The target was a LuxR family transcriptional regulator from Chloroflexota.

Target sequence: MHEGQLSPRERDVARLVAGGMTNAEIARLLGLSASTVKHYVGSAIRKAGVSNRVALAIRLRSEESGFLTHCD

Starting nanobody (VHH) binder, numbered sequentially along the chain: QVQLVESGGGLVQAGGSLRLSCAASGFTFSPFLMGWYRQAPGKQRELVAAILLFGSTEYADFVKGRFTISRGNAKNTVYLQMNSLSVEDTAVYYCATATRISGSGRHGIYWGQGTQVTVSS

The predicted pose of the binder on its target:
């Protein structure tokens, strides 16, 4: 996944998904509608080239470990 | 354990300003979100402003450009600059954070004790 393909909003929403939040939790925490959150999650799934939300979360946690070490 | 300590609340006249501070500690992982929420008596807690890990911000519609969330030099401090306050802003303001719980892949949402903001007419 190229993180540069995600918009800033998509990246932040995808990171909340990787943290284990539901769309309802994300919507409430960010003051967004559930449909807006679903849109961002769906877009992140497509851009990451993964099949679903769980795969997105796994992919982002894996890249987070590498990114944190690399961006140090 | 995650701890959040709010400060900066108080009594202010309508039209005035306050700056709220939140010092957070005890994170194992960088927080995904730090934010300010408020609760007036008999009402539900509602978003005021949030700042996310990569710097994007969210504001409630009622803020209307009057408040600004920002990070301090230390990554675990957030501020809420509140200008042009009105009596409708009277509430307890809570700092909150969302972060991953070590060893589980799940998140925790942590809340401070709250700081009272009272706006007199």

All structures and outcomes described here were predicted by computer, and none was tested in the laboratory.

## Trial 1: Phe54 to Ser

Changing Phe54 to Ser in the binder's CDR2 left computed binding about the same. The phenylalanine had rested against target Arg11, Asp12 and Arg15, with its backbone hydrogen-bonded to Asp12. Serine gave up the packing but still bonded to Asp12, and binder Arg106 gained a hydrogen bond to the backbone of target Gly20. These polar contacts may have offset the missing ring. The starting design remained the baseline.

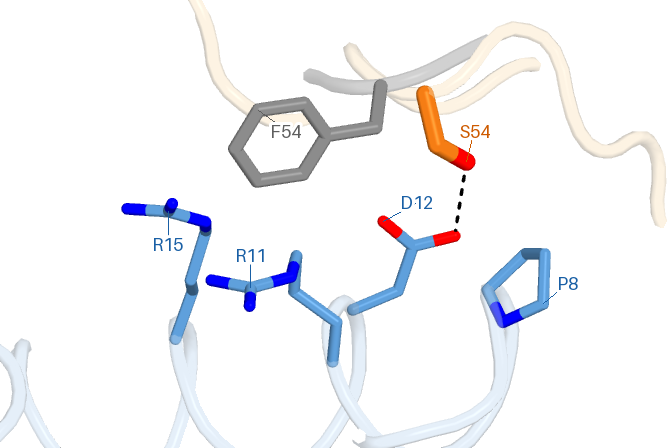
Phe54 to Ser, with the old side chain in gray, the new one in orange, and target Pro8, Arg11, Asp12 and Arg15 in blue. Throughout, dashed lines are the polar contacts of just the one model drawn; the description keeps to bonds found in a majority of the models.

## Trial 2: Ser56 to Lys

The CDR2 edit Ser56 to Lys was computed to be unfavorable and was dropped. Serine had formed a hydrogen bond with target Asp12, whereas the lysine variant could not be placed reliably on the target. Although lysine can pair with aspartate, its length and its positive charge near target Arg9 may have suited this site poorly.

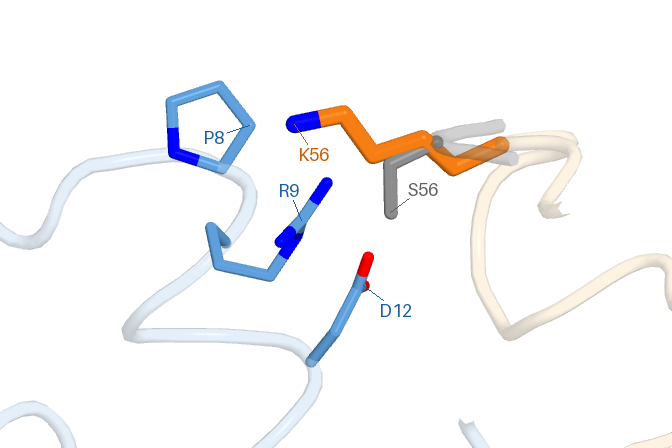
Ser56 to Lys, with target Pro8, Arg9 and Asp12.

## Trial 3: Gly105 to Phe

With Gly105 to Phe in CDR3, computed binding went up. The glycine backbone had hydrogen-bonded to target Arg61, and phenylalanine packed against that residue instead. An aromatic ring offers a broad surface to arginine's flat, charged end, which may explain the gain. This variant became the baseline.

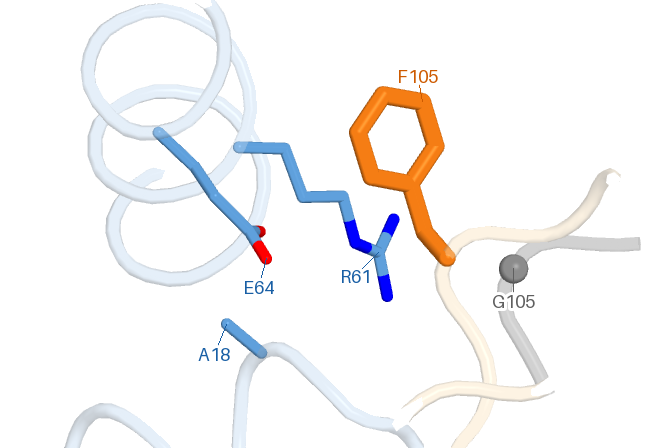
Gly105 to Phe, with target Ala18, Arg61 and Glu64.

## Trial 4: Phe54 to Ser, with Phe105 present

Phe54 to Ser, repeated on the new baseline, again made little difference to computed binding. Ring contacts with target Arg11 and Arg15 were exchanged for a hydrogen bond to Asp12, apparently an even trade. The binder kept Phe54.

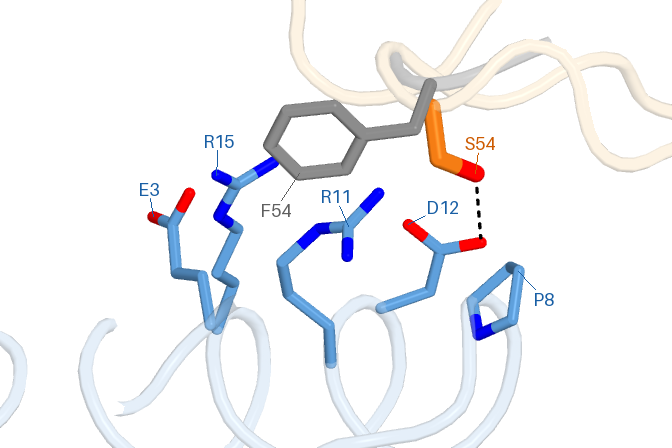
Phe54 to Ser, with target Glu3, Pro8, Arg11, Asp12 and Arg15.

## Trial 5: Phe105 to Tyr

Computed binding held steady after the edit Phe105 to Tyr. Both rings lay against target Arg61, suggesting that the aromatic surface mattered and the added hydroxyl contributed little. Phe105 stayed in the baseline.

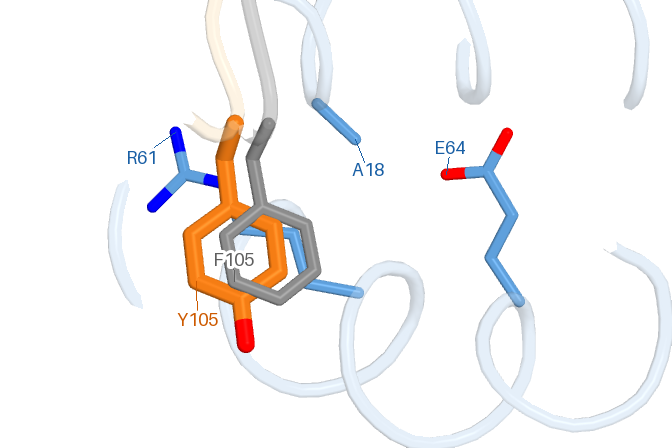
Phe105 to Tyr, with target Ala18, Arg61 and Glu64.

## Trial 6: Phe32 to Leu

In CDR1, Phe32 to Leu was computed to be favorable. In the baseline, phenylalanine had packed against target Arg15; leucine reached both Arg15 and Leu16. New hydrogen bonds also appeared in CDR2, from the backbone of binder Leu53 to target Asp12 and from binder Ser56 to the backbones of target Pro8 and Arg9. The smaller, branched side chain may have let both loops settle against this target helix. The edit was carried forward.

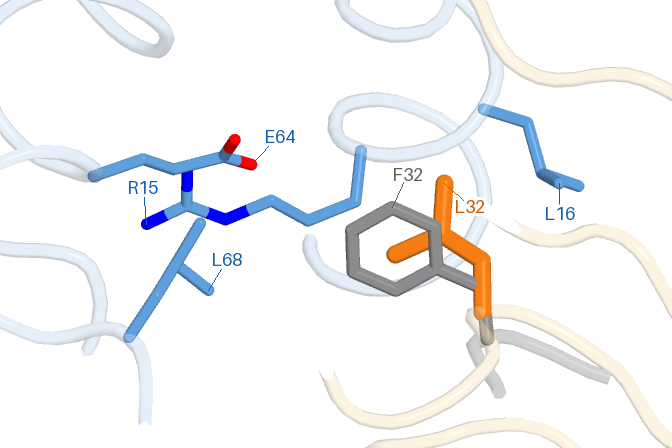
Phe32 to Leu, with target Arg15, Leu16, Glu64 and Leu68.

## Trial 7: His107 to Thr

His107 to Thr in CDR3 sent computed binding up, and the edit joined the baseline. Both residues packed against target Gly19 and shared a backbone-to-backbone hydrogen bond with it, so the local contacts did not explain the gain. Elsewhere, binder Leu33 came to rest on target Leu29, while binder Ser56 lost its bond to the backbone of target Pro8, hinting at a small shift in the binder's seating.

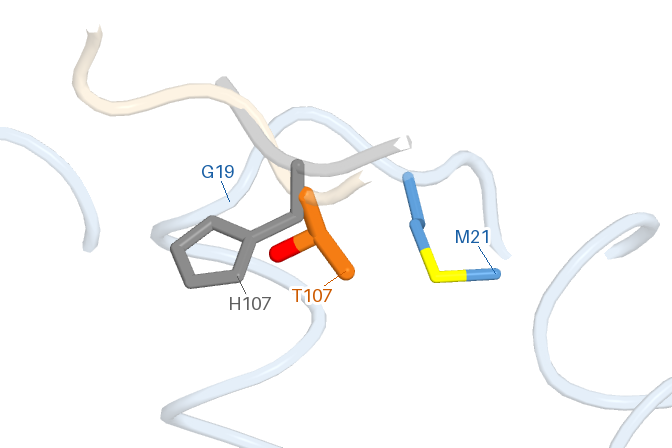
His107 to Thr, with target Gly19 and Met21.

## Trial 8: Leu33 to Tyr

After Leu33 to Tyr in CDR1, computed binding went down sharply. Leucine had contacted target Leu29. Tyrosine touched both Leu29 and Leu30 and hydrogen-bonded to the Leu29 backbone, but the binder's framework residue Tyr37 lost its own packing on Leu29. The larger ring probably made its contacts at the expense of a well-placed neighbor. Leu33 was retained.

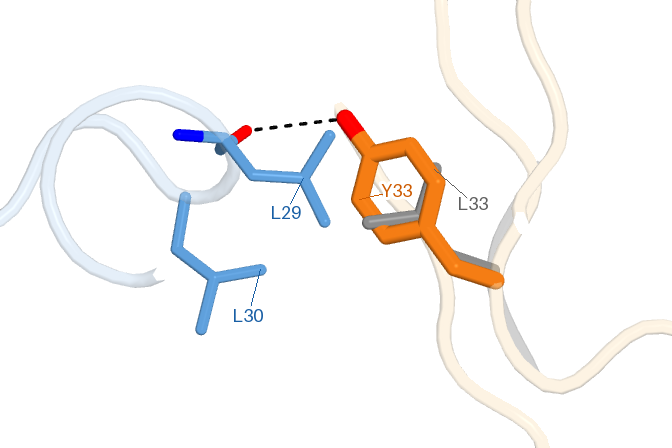
Leu33 to Tyr, with target Leu29 and Leu30.

## Trial 9: Leu52 to Asn

Leu52 to Asn in CDR2 was computed to be strongly unfavorable and was discarded. Leucine had sat against target Asp12 and Leu30; with asparagine, no dependable arrangement of the complex emerged. Because the two side chains are similar in size, the likely cause was the loss of a nonpolar surface facing target Leu30.

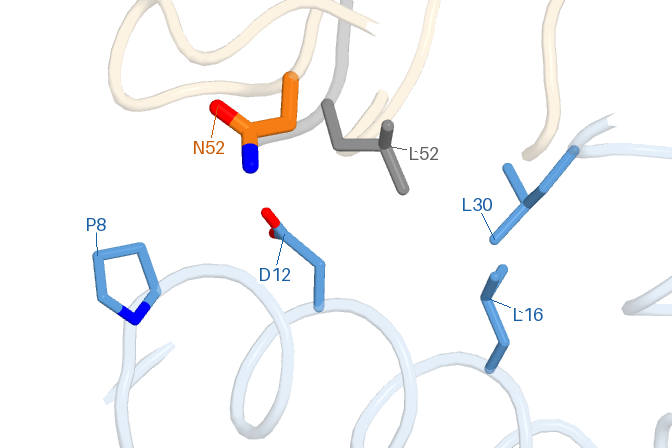
Leu52 to Asn, with the variant laid onto the earlier design's pose beside target Pro8, Asp12, Leu16 and Leu30.

## Trial 10: Thr28 to Asp

The CDR1 edit Thr28 to Asp was computed to be roughly neutral. Threonine had only grazed target His70 and Cys71, and aspartate made no lasting contact, consistent with a peripheral position. Binder Glu58 gained packing against the target's Leu32, without evident benefit. The baseline was unchanged.

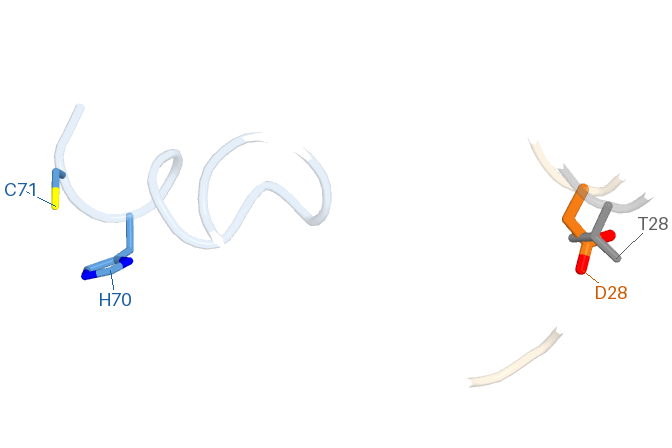
Thr28 to Asp, with target His70 and Cys71.

## Trial 11: Arg100 to Glu and Arg106 to Ser

When Arg100 to Glu and Arg106 to Ser were made together in CDR3, computed binding went down steeply. Binder Arg100 had formed a salt bridge with target Glu64. Glutamate bridged to target Arg15 instead, but also brought a negative charge close to Glu64. At binder position 106, arginine had brushed target Gly19 and Gly20, and serine brushed only Gly19. Charge repulsion was a plausible cause, although the effects of the two edits could not be separated. Neither was kept.

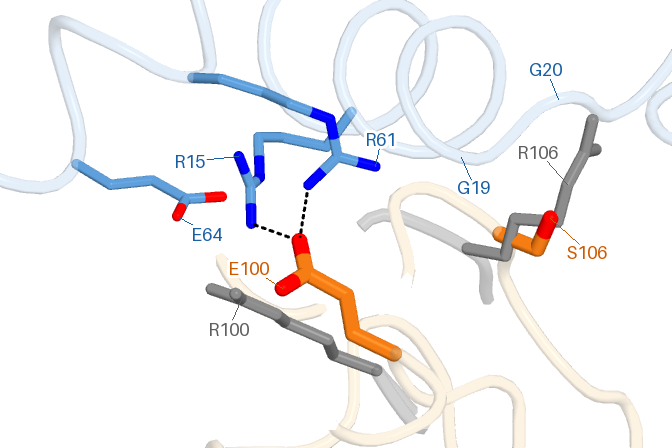
Arg100 to Glu and Arg106 to Ser, with target Arg15, Gly19, Gly20, Arg61 and Glu64.

## Trial 12: Gly55 to Leu and Ser56 to Gly

The paired CDR2 edits Gly55 to Leu and Ser56 to Gly were computed to be favorable. Binder Gly55 had scarcely met target Asp12, whereas leucine packed against target Pro8 and Arg9 and bonded to Asp12 through its backbone. Binder Ser56 had hydrogen-bonded to target Asp12 and the Arg9 backbone; the glycine replacing it had no consistent contact. Binder Leu52 also stopped packing against Asp12.

The new nonpolar contact may have outweighed the lost bonds, perhaps with glycine giving the loop freedom to adjust, but neither edit was tested alone. Both entered the baseline.

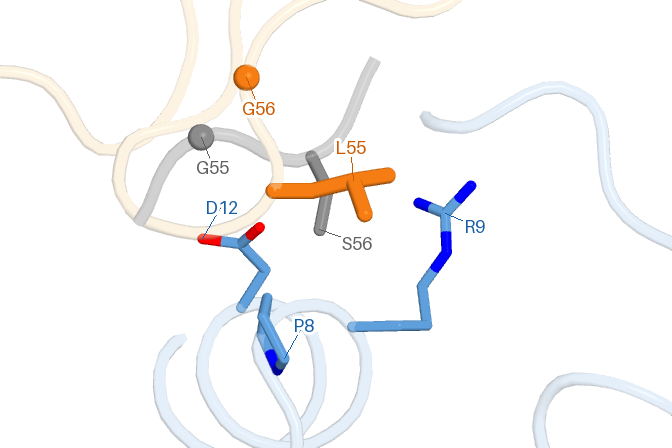
Gly55 to Leu and Ser56 to Gly, with target Pro8, Arg9 and Asp12.

## Trial 13: Ala98 to Leu

Ala98 to Leu in CDR3 brought computed binding down. Alanine had made only glancing contact with target Leu16 and Leu29, and leucine packed against both. However, binder Leu33 lost its packing on target Leu29, as did binder Leu47 on target Gly31. The extra bulk seemed to act as a wedge between the surfaces. The baseline kept Ala98.

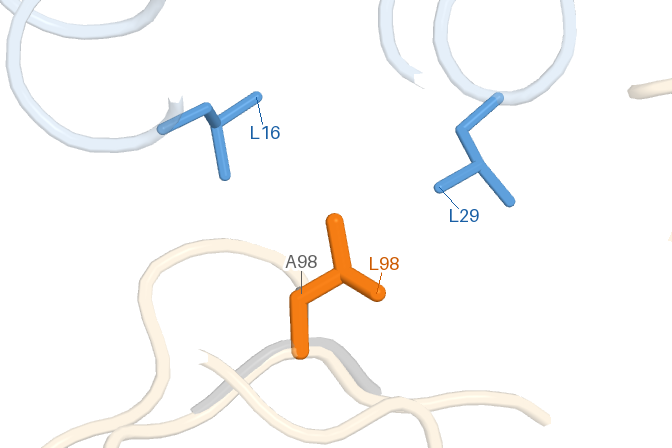
Ala98 to Leu, with target Leu16 and Leu29.

## Trial 14: Phe54 to Leu

Phe54 to Leu was computed to be highly unfavorable and was not adopted. In this baseline, the ring lay against target Pro8, Arg11 and Asp12. Leucine contacted Arg11, Asp12 and Arg15 and preserved the backbone hydrogen bond to Asp12, while binder Leu52 regained its packing on that aspartate.

These modest changes did not readily explain so large a drop, especially as serine had been tolerated earlier. The ring's contact with target Pro8 may have become important once the neighboring binder positions 55 and 56 had changed.

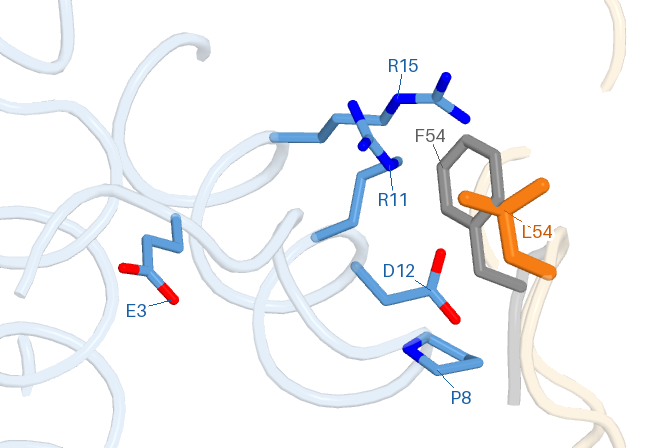
Phe54 to Leu, with target Glu3, Pro8, Arg11, Asp12 and Arg15.

## Trial 15: Ala98 to Tyr

With Ala98 to Tyr, computed binding went far down, and alanine again stayed. In place of alanine's light contact with target Leu16 and Leu29, the prediction offered no trustworthy bound structure. Together with the milder loss for leucine, this suggested a tight space in which the penalty grew with side-chain size.

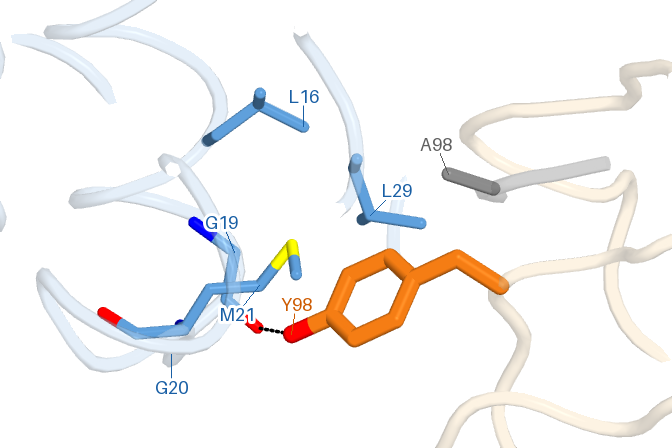
Ala98 to Tyr, with target Leu16, Gly19, Gly20, Met21 and Leu29.

## Trial 16: Leu32 to Gly

Changing binder Leu32 to Gly was computed to be unfavorable. Leucine's packing against target Arg15 and Leu16 disappeared, and glycine formed no stable contact of its own. Binder Leu53 picked up a contact with Arg15, apparently too little to compensate. The leucine remained in the baseline.

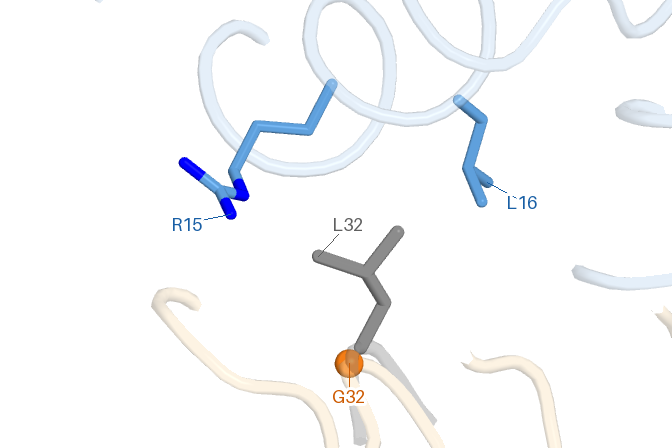
Leu32 to Gly, with target Arg15 and Leu16.

## Trial 17: Ser30 to Gln

Ser30 to Gln in CDR1 left computed binding essentially level. Serine had only skimmed target Thr69 and Cys71, and glutamine found no persistent partner, so little seemed to depend on this side chain. The edit was not carried forward.

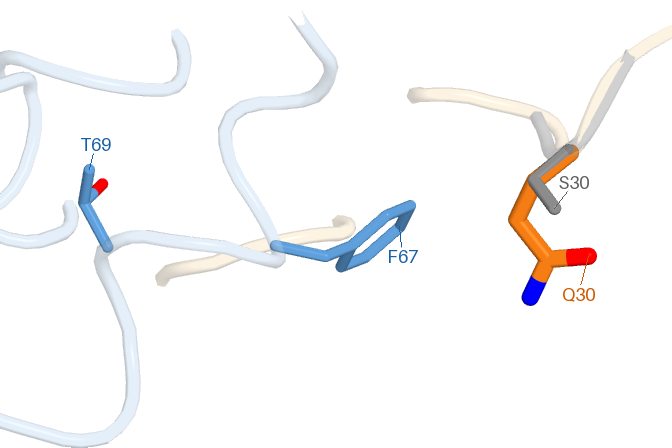
Ser30 to Gln, with target Phe67 and Thr69.

## The resulting design

The best design of the series was the baseline set in trial 12, whose computed binding was far above that of the start. It carried Phe32 to Leu, Gly55 to Leu, Ser56 to Gly, Gly105 to Phe and His107 to Thr, and its interface was predicted with confidence.

Final sequence: QVQLVESGGGLVQAGGSLRLSCAASGFTFSPLLMGWYRQAPGKQRELVAAILLFLGTEYADFVKGRFTISRGNAKNTVYLQMNSLSVEDTAVYYCATATRISGSFRTGIYWGQGTQVTVSS

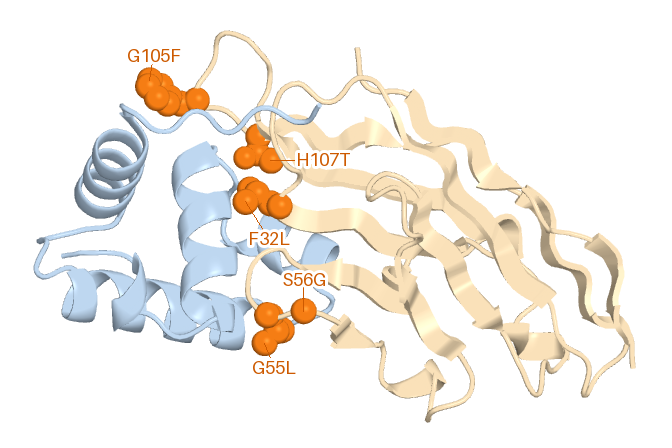
The whole final complex, with the target in pale blue, the binder in pale orange and the side chains that differ from the start as orange spheres.

## What the predictions favored

Along the target helix from Pro8 to Leu16, the predictions favored nonpolar side chains combined with backbone hydrogen bonds. Binder Leu53, Phe54 and Leu55 all bonded to target Asp12 through their backbones, while Phe54 and Leu55, the latter introduced together with Gly56, covered the region around target Pro8. Binder Glu58 added a salt bridge to target Arg9. At binder position 32, facing target Arg15 and Leu16, leucine was preferred to both phenylalanine and glycine.

A second, largely nonpolar patch at target Leu29, Leu30 and Gly31 was met by binder Leu33, Tyr37, Leu47, Leu52 and Ile109, with a small alanine preferred at position 98. In CDR3, the predictions also favored an aromatic ring at position 105 against target Arg61, and threonine over histidine at 107 beside target Gly19 and Met21. Binder positions 28 and 30 were indifferent to the edits tried.

The predictions argued against added bulk at binder positions 33 and 98, polar asparagine at 52, lysine at 56, leucine at 54 in the final loop, and the combination of Glu100 with Ser106. A larger side chain that made new contacts could still lower computed binding when its neighbors lost theirs.